Scientist: A phenylalanine sits among leucines and charged residues on the helical face of our target, an HPt domain-containing protein from an Acidobacteriota bacterium. The target sequence is: MRGRKTLDAQALLATVDGDKEFLRRLVDLFFESCPGYLSEMRDSIARGHREGFCKAAHALKGGLGALHADASFDPALQMERIGREGNLAEAGQLQTVLEQELELLRPALTDLAERGAG

The starting design is a 92-residue minibinder: EVVLRVRLEYEEEGEDRTVEFEIRRAGDRFSLYRVDEDEDLSGPDPSSPFEVLAWAALYDLMEALERGDPRGRRRGLRRLARMARRVRVVEA

The predicted pose of the binder on its target:
């Protein structure tokens, strides 16, 4: 419940030791990969491809964990569980939630990377 | 051809872990790999927050090496040393 923020900026800055250039690289790599994972998840729901769905959700979860993006991490974790346990019928609604959280996350990360530790 | 091999020792989820990466050159092109006993991989273990961070740091290091940037190289190695319990670097 306490970890429902779009971004735990203090934790992320501590993780990168205030290094603005490193933070920007991490953010860029994450959002460069993000559309592919989201597309794979949507395609997997439509086609019933559980393994591909689970793998893509797993990848998003790991990256969101590294970014301390709790609000996005929670739905990504739930989607990974759905892929593992076989109830893809619930995945579409949850992916909508995840995508909404990611839309909030991007500007929060961009702002933090531009302002840095200062 | 291997330009740099980096071994990182770290703790994650209460476990001591080790991961190896290589920066390789083919002509003018540099590439980054996660080295495994059975096969090389073109990405980190995506479920490991440490490996995701290390990959980003190594990607920057690779780009610094590719453009011949000694400040960028030093910065990249310093990032790895701060995040890992131990860093071992072997240059070809």
């Amino acid at each position: 419940m306490r970890g429902r923020k779009t971004l735990d900026a203090q934790a992320l800055l501590a993780t990168v030791d205030g290094d603005k250039e490193f933070l920007r690289r991490l953010v860029d790599l994450f959002f460069e990969s993000c559309p592919g994972y989201l597309s794979e998840m949507r395609d997997s729901i439509a086609r019933g491809h559980r393994e591909g769905f689970c793998k893509a959700a797993h990848a998003l979860k790991g990256g969101l964990g590294a970014l301390h993006a709790d609000a996005s991490f929670d739905p990504a974790l739930q989607m990974e569980r759905i892929g593992r346990e076989g109830n893809l019928a619930e995945a579409g609604q949850l992916q909508t939630v995840l995508e909404q959280e990611l839309e909030l996350l991007r500007p929060a990360l961009t702002d933090l990377a531009e302002r840095g530790a200062g | 051809e291997v330009v740099l091999r980096v071994r990182l020792e770290y703790e994650e989820e209460g476990e001591d872990r080790t991961v190896e990466f290589e920066i390789r050159r083919a002509g003018d092109r540099f590439s980054l790999y996660r080295v495994d006993e059975d096969e090389d991989l073109s990405g980190p273990d995506p479920s490991s927050p440490f490996e995701v961070l290390a990959w980003a740091a190594l990607y920057d290091l690779m780009e610094a090496l590719e453009r011949g940037d000694p400040r960028g190289r030093r910065r990249g190695l310093r990032r790895l040393a701060r995040m890992a319990r131990r860093v071992r670097v072997v240059e070809a």

How does it meet that phenylalanine?

Colleague: Binder L53 and A57 in helix 1, and R79 and M83 in helix 2, gather around it, at target F22. All structures and binding effects here are computed estimates that experiments would have to confirm. Each step mutates the parent, the best design so far.

Scientist: What happens with R82F?

Colleague: Binder R82, in helix 2, forms a salt bridge with target D17. The mutation ranks far lower, so the parent stays. No reliable bound arrangement emerges, plausibly because phenylalanine cannot replace the charge pairing.

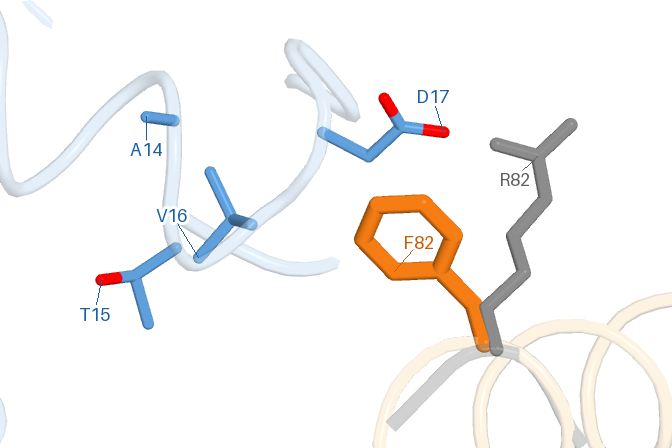
R82F overlaid on the parent's pose near target V16 and D17, with the old side chain gray, the new one orange and target residues blue. Dashes in these pictures mark polar contacts in a single prediction; the text counts only contacts that most of the models share.

Scientist: And V52W, in helix 1?

Colleague: The valine rests against target A66. Tryptophan is predicted to strengthen binding, and this design becomes the parent. The larger ring reaches target F30, Y37 and G63, probably filling space that valine leaves empty. Elsewhere, binder R79 gains bonds to target D17 and the V16 backbone, while binder R75 loses its salt bridge with target E21.

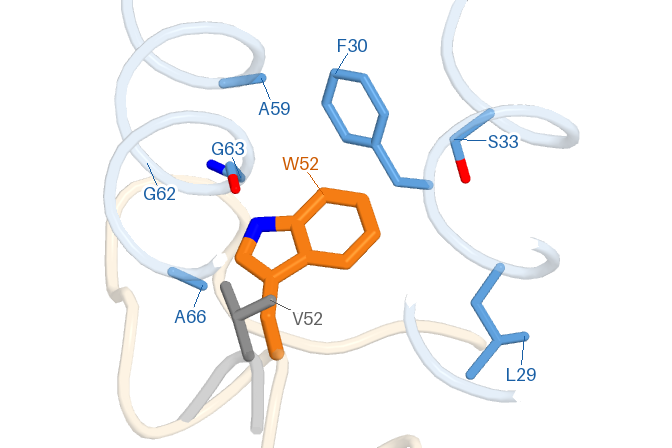
V52W among target F30, G63 and A66.

Scientist: What does P49R do?

Colleague: Binder P49, in helix 1, lies against target G65 and A66. Arginine ranks lower and is dropped. It keeps both contacts and adds a hydrogen bond to target H68, but binder R79 loses its pairing with target D17. Proline's rigidity may be worth more here than the extra bond.

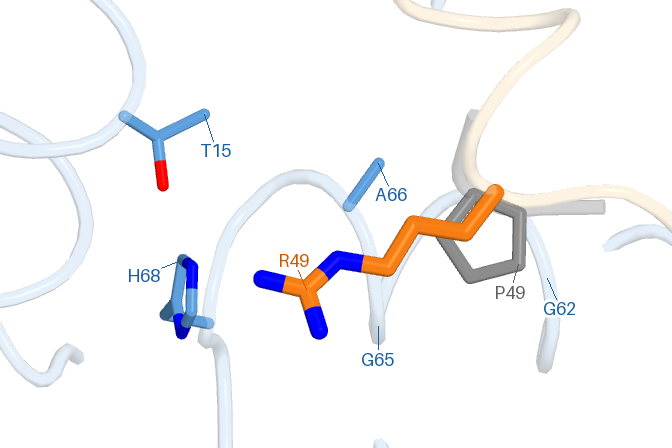
P49R beside target G65, A66 and H68.

Scientist: How about L53D?

Colleague: This helix 1 leucine contacts target T15 and L26. Aspartate is predicted to weaken binding greatly, so leucine stays. The binder cannot be placed with confidence, likely because burying a charge against a greasy surface is costly.

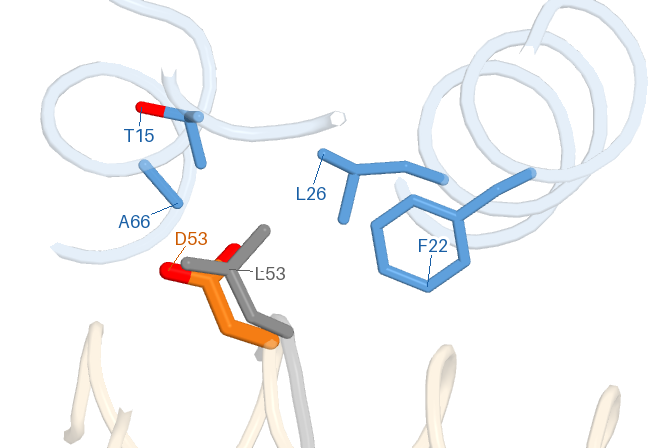
L53D with target T15, F22, L26 and A66.

Scientist: What comes of R79Y, in helix 2?

Colleague: The arginine forms salt bridges with target D17 and D19, hydrogen bonds to the V16 backbone and leans on F22. Tyrosine ranks lower and is not kept. It preserves the backbone bond and the F22 contact, and hydrogen bonds to target D19, but both salt bridges go. This acidic loop seems to prefer a positive partner.

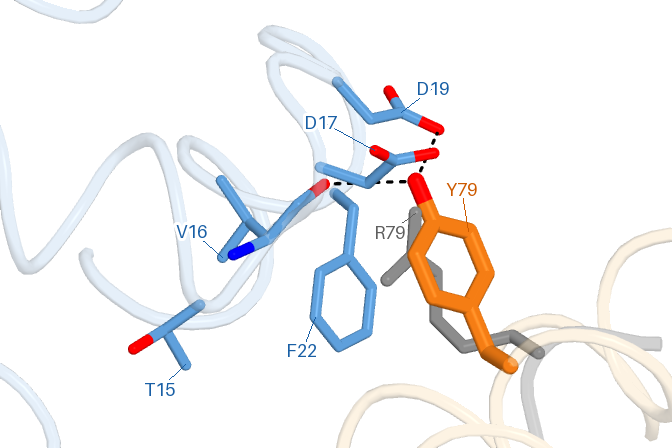
R79Y near target V16, D17, D19 and F22.

Scientist: And L4A?

Colleague: Binder L4 sits in the first strand, with no lasting target contact. The alanine design ranks higher and becomes the parent. A4 makes no steady contact either, yet binder W52 gains target L29, S33 and a hydrogen bond to the A59 backbone. Binder P46 loses its packing on target A59, and binder R79 its bonds to target V16 and D17. A subtle shift in the fold could be responsible, but the contacts leave the cause open.

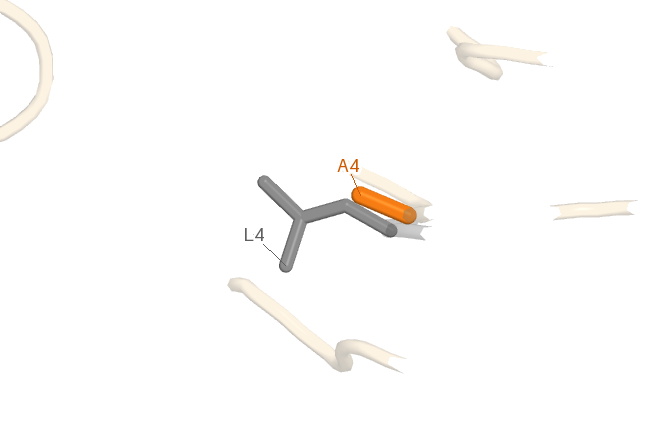
L4A in the binder, with no target residue close enough to draw.

Scientist: What about L53I?

Colleague: In this parent, the leucine touches target T15, F22 and L26. Isoleucine ranks far lower and is discarded. It keeps those neighbours and adds target A66, while binder W52 loses its backbone hydrogen bond. Branching close to the main chain may nudge the helix out of position, so more contacts need not mean a better fit.

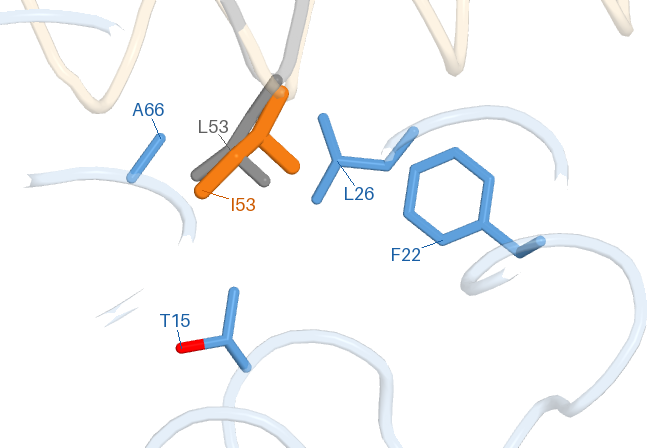
L53I among target T15, F22, L26 and A66.

Scientist: How does A56M fare?

Colleague: Binder A56, in helix 1, faces target F22, R25 and L26. Methionine is predicted to weaken binding sharply, so alanine remains. The longer chain also reaches target L29, but target R25 loses its packing with binder Y59 and its salt bridge with binder E63. The added bulk probably crowds a close approach between helices.

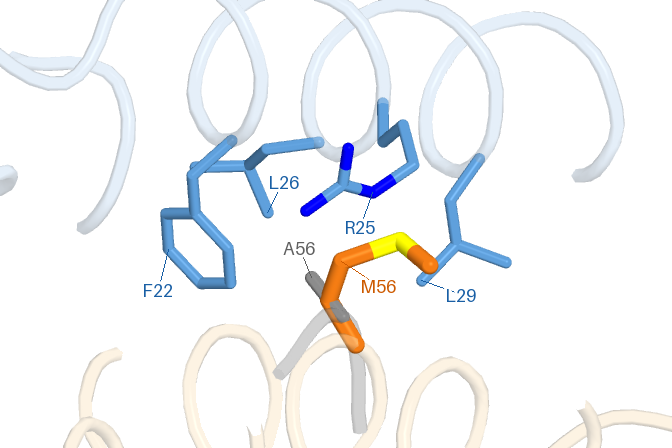
A56M facing target F22, R25, L26 and L29.

Scientist: What does the step with W55F show?

Colleague: Binder W55, also in helix 1, lies against target L29. Phenylalanine ranks about the same, leaving the parent unchanged. Its ring only grazes that leucine, while binder Y59 picks up contact there, perhaps compensating.

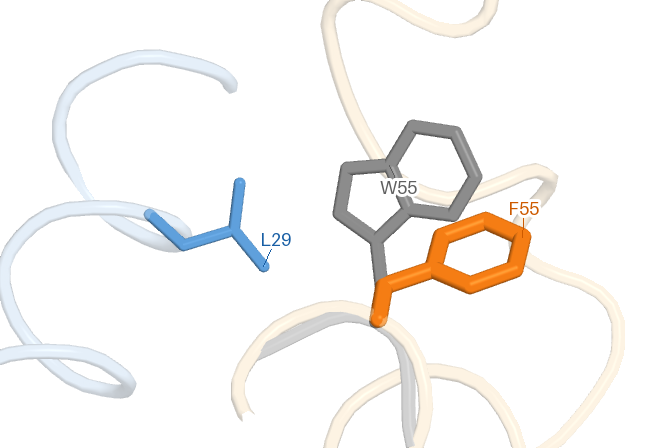
W55F next to target L29.

Scientist: And W55I?

Colleague: Again the mutation replaces the tryptophan resting on target L29. It is predicted to strengthen binding greatly and is carried forward. Isoleucine holds that contact, and binder Y59 joins it. Binder L53 gains target A66 and binder R79 regains the target V16 backbone, though some packing on target G65 and R25 goes. A compact, nonaromatic hydrophobic side chain may let the helix settle better.

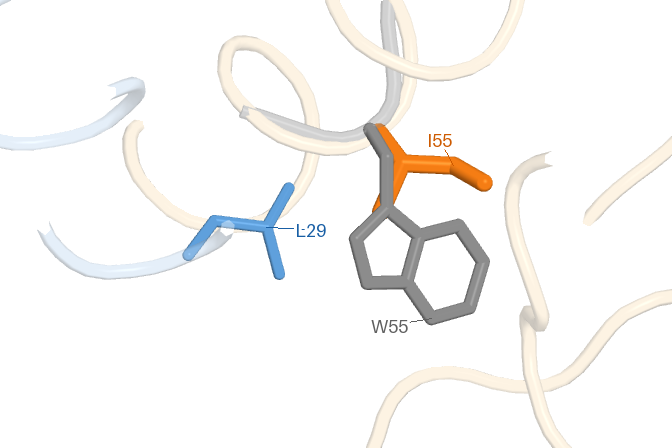
W55I next to target L29.

Scientist: What is the effect of W52H?

Colleague: Binder W52 now spans target L29, F30, S33, Y37, A59, G62 and G63, with a hydrogen bond to the A59 backbone. Histidine ranks far lower, so tryptophan stays. The smaller ring touches only the two glycines, bonding to the backbone of target G63. It appears too small and polar to fill the hollow.

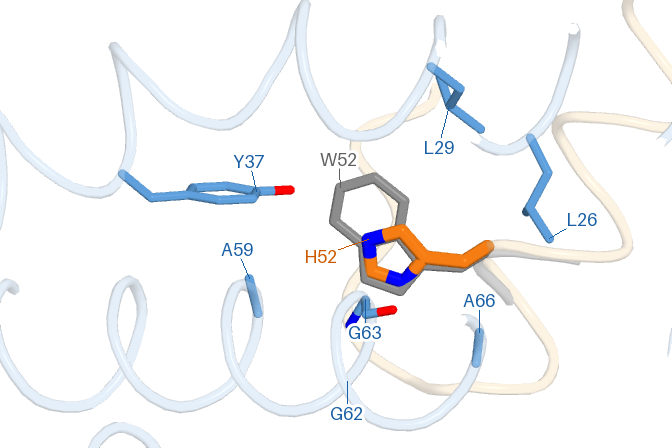
W52H among target L29, Y37, A59, G62 and G63.

Scientist: How about A56K?

Colleague: Here the alanine contacts target F22 and L26. With lysine the design ranks far lower and is set aside. It has no dependable pose, which suggests that a long, charged chain fits poorly between these surfaces.

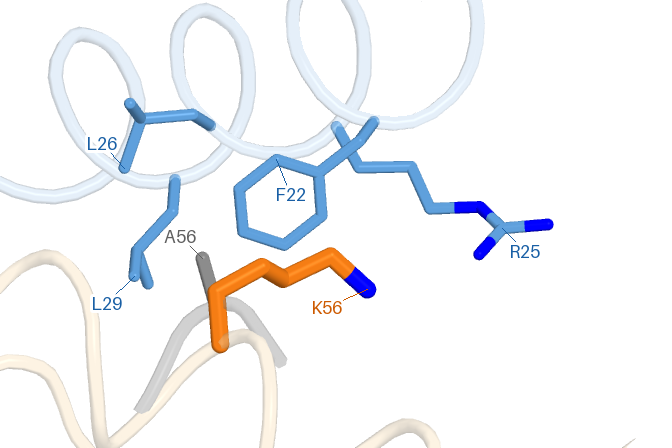
A56K near target F22, R25 and L26.

Scientist: And A56N?

Colleague: The same alanine, against target F22 and L26, gives way to asparagine. This is predicted to weaken binding severely, and the parent stands. Again the placement is uncertain. Since hydrophobic, charged and neutral polar replacements all lose, size is the likeliest shared problem.

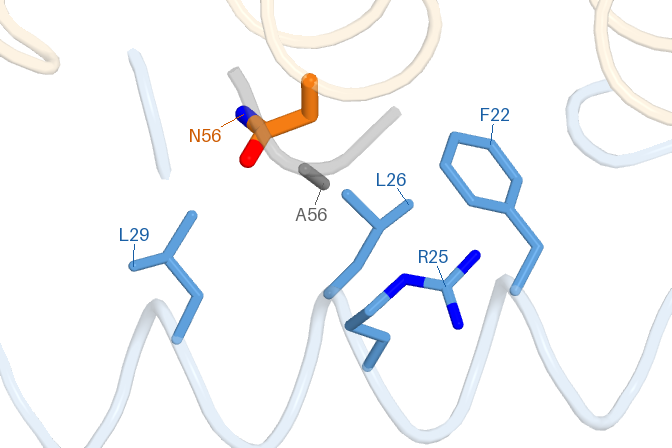
A56N near target F22, R25 and L26.

Scientist: What about its neighbour, with A57L?

Colleague: Binder A57 touches target F22. Leucine ranks lower and is not adopted. It still meets the ring, but binder R79 loses both target F22 and the V16 backbone. The larger side chain may displace that arginine.

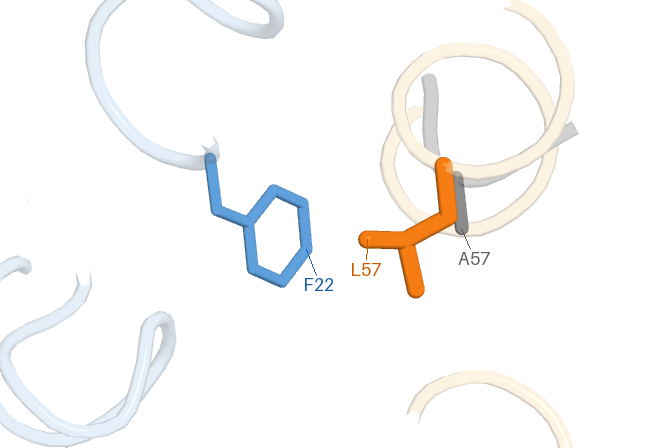
A57L beside target F22.

Scientist: What does I55R do?

Colleague: The isoleucine sits against target L29. Arginine is predicted to weaken binding, so the parent is kept. It scarcely reaches the leucine, binder L53 loses target A66, and binder R79 loses bonds to target V16 and D17. A flexible, charged chain probably supports the helix less well here.

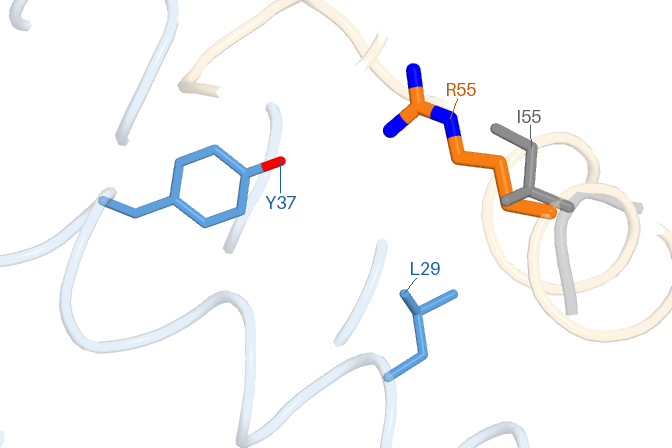
I55R with target L29 and Y37.

Scientist: And I55Q?

Colleague: Starting from the same isoleucine contact with target L29, the design ranks lower, and isoleucine stays. Glutamine keeps the contact, binder D45 gains a hydrogen bond to target Y37, and binder P49 reaches target G65. Those gains don't explain the drop, though a polar amide may simply be a poorer partner for leucine.

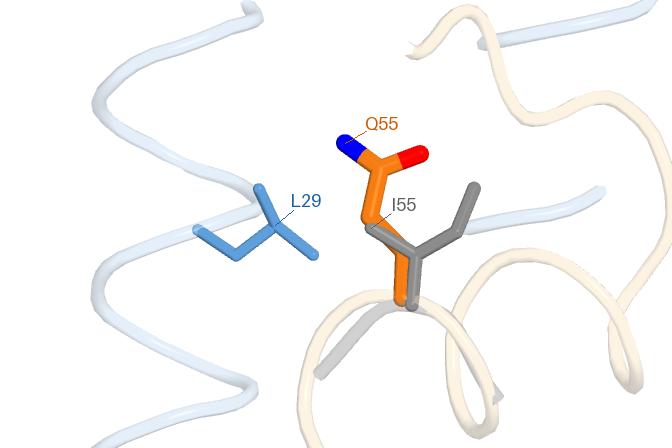
I55Q next to target L29.

Scientist: How does P46F fare?

Colleague: Binder P46, in a loop, only brushes target Y37 and A59. Phenylalanine ranks far lower and is rejected. It makes just a glancing contact with target Y37, while binder R79 loses its bonds to target V16 and D17. Proline may matter by holding the loop's shape.

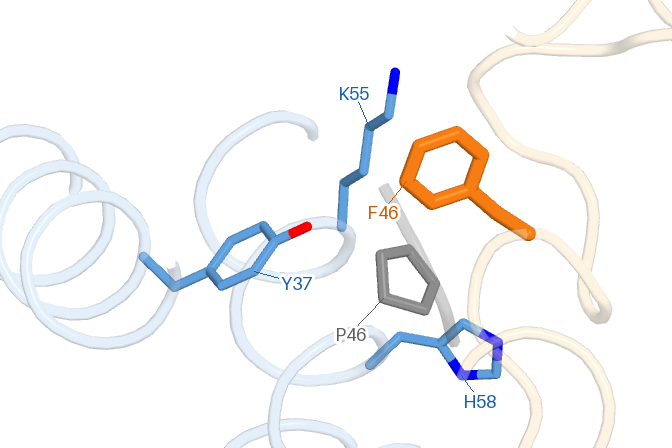
P46F near target Y37, K55 and H58, with the parent overlaid on the new pose.

Scientist: Which design is best overall?

Colleague: The one carrying L4A, V52W and W55I ranks far higher than the start, and its interface is confidently predicted. Its sequence is: EVVARVRLEYEEEGEDRTVEFEIRRAGDRFSLYRVDEDEDLSGPDPSSPFEWLAIAALYDLMEALERGDPRGRRRGLRRLARMARRVRVVEA

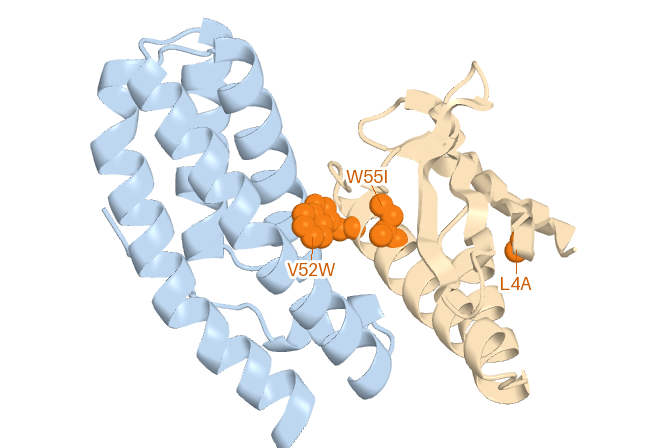
The whole final complex, with the target pale blue, the binder pale orange and the side chains changed by L4A, V52W and W55I as orange spheres.

Scientist: So what does this target want from a binder?

Colleague: The predictions favor a closely fitted hydrophobic helix flanked by charge pairs. On the binder, that means tryptophan at 52 for the hollow by target F30 and Y37, leucine at 53 against target F22 and L26, and isoleucine at 55 against target L29. Binder positions 56 and 57 do best with alanine.

Around that core, binder R79 and R82 supply positive charge to the target loop bearing D17 and D19. Binder D60 and E63 pair with target R25, and binder R75 with target E21, although no mutation tests those pairs directly.

The predictions argue against extra bulk at binder 56 or 57, a smaller side chain at 52, aspartate or isoleucine at 53, polar residues at 55, and aromatic replacements for R79 or R82. They also favor keeping the binder's prolines at 46 and 49 and alanine at 4, which may shape how the helix meets the target.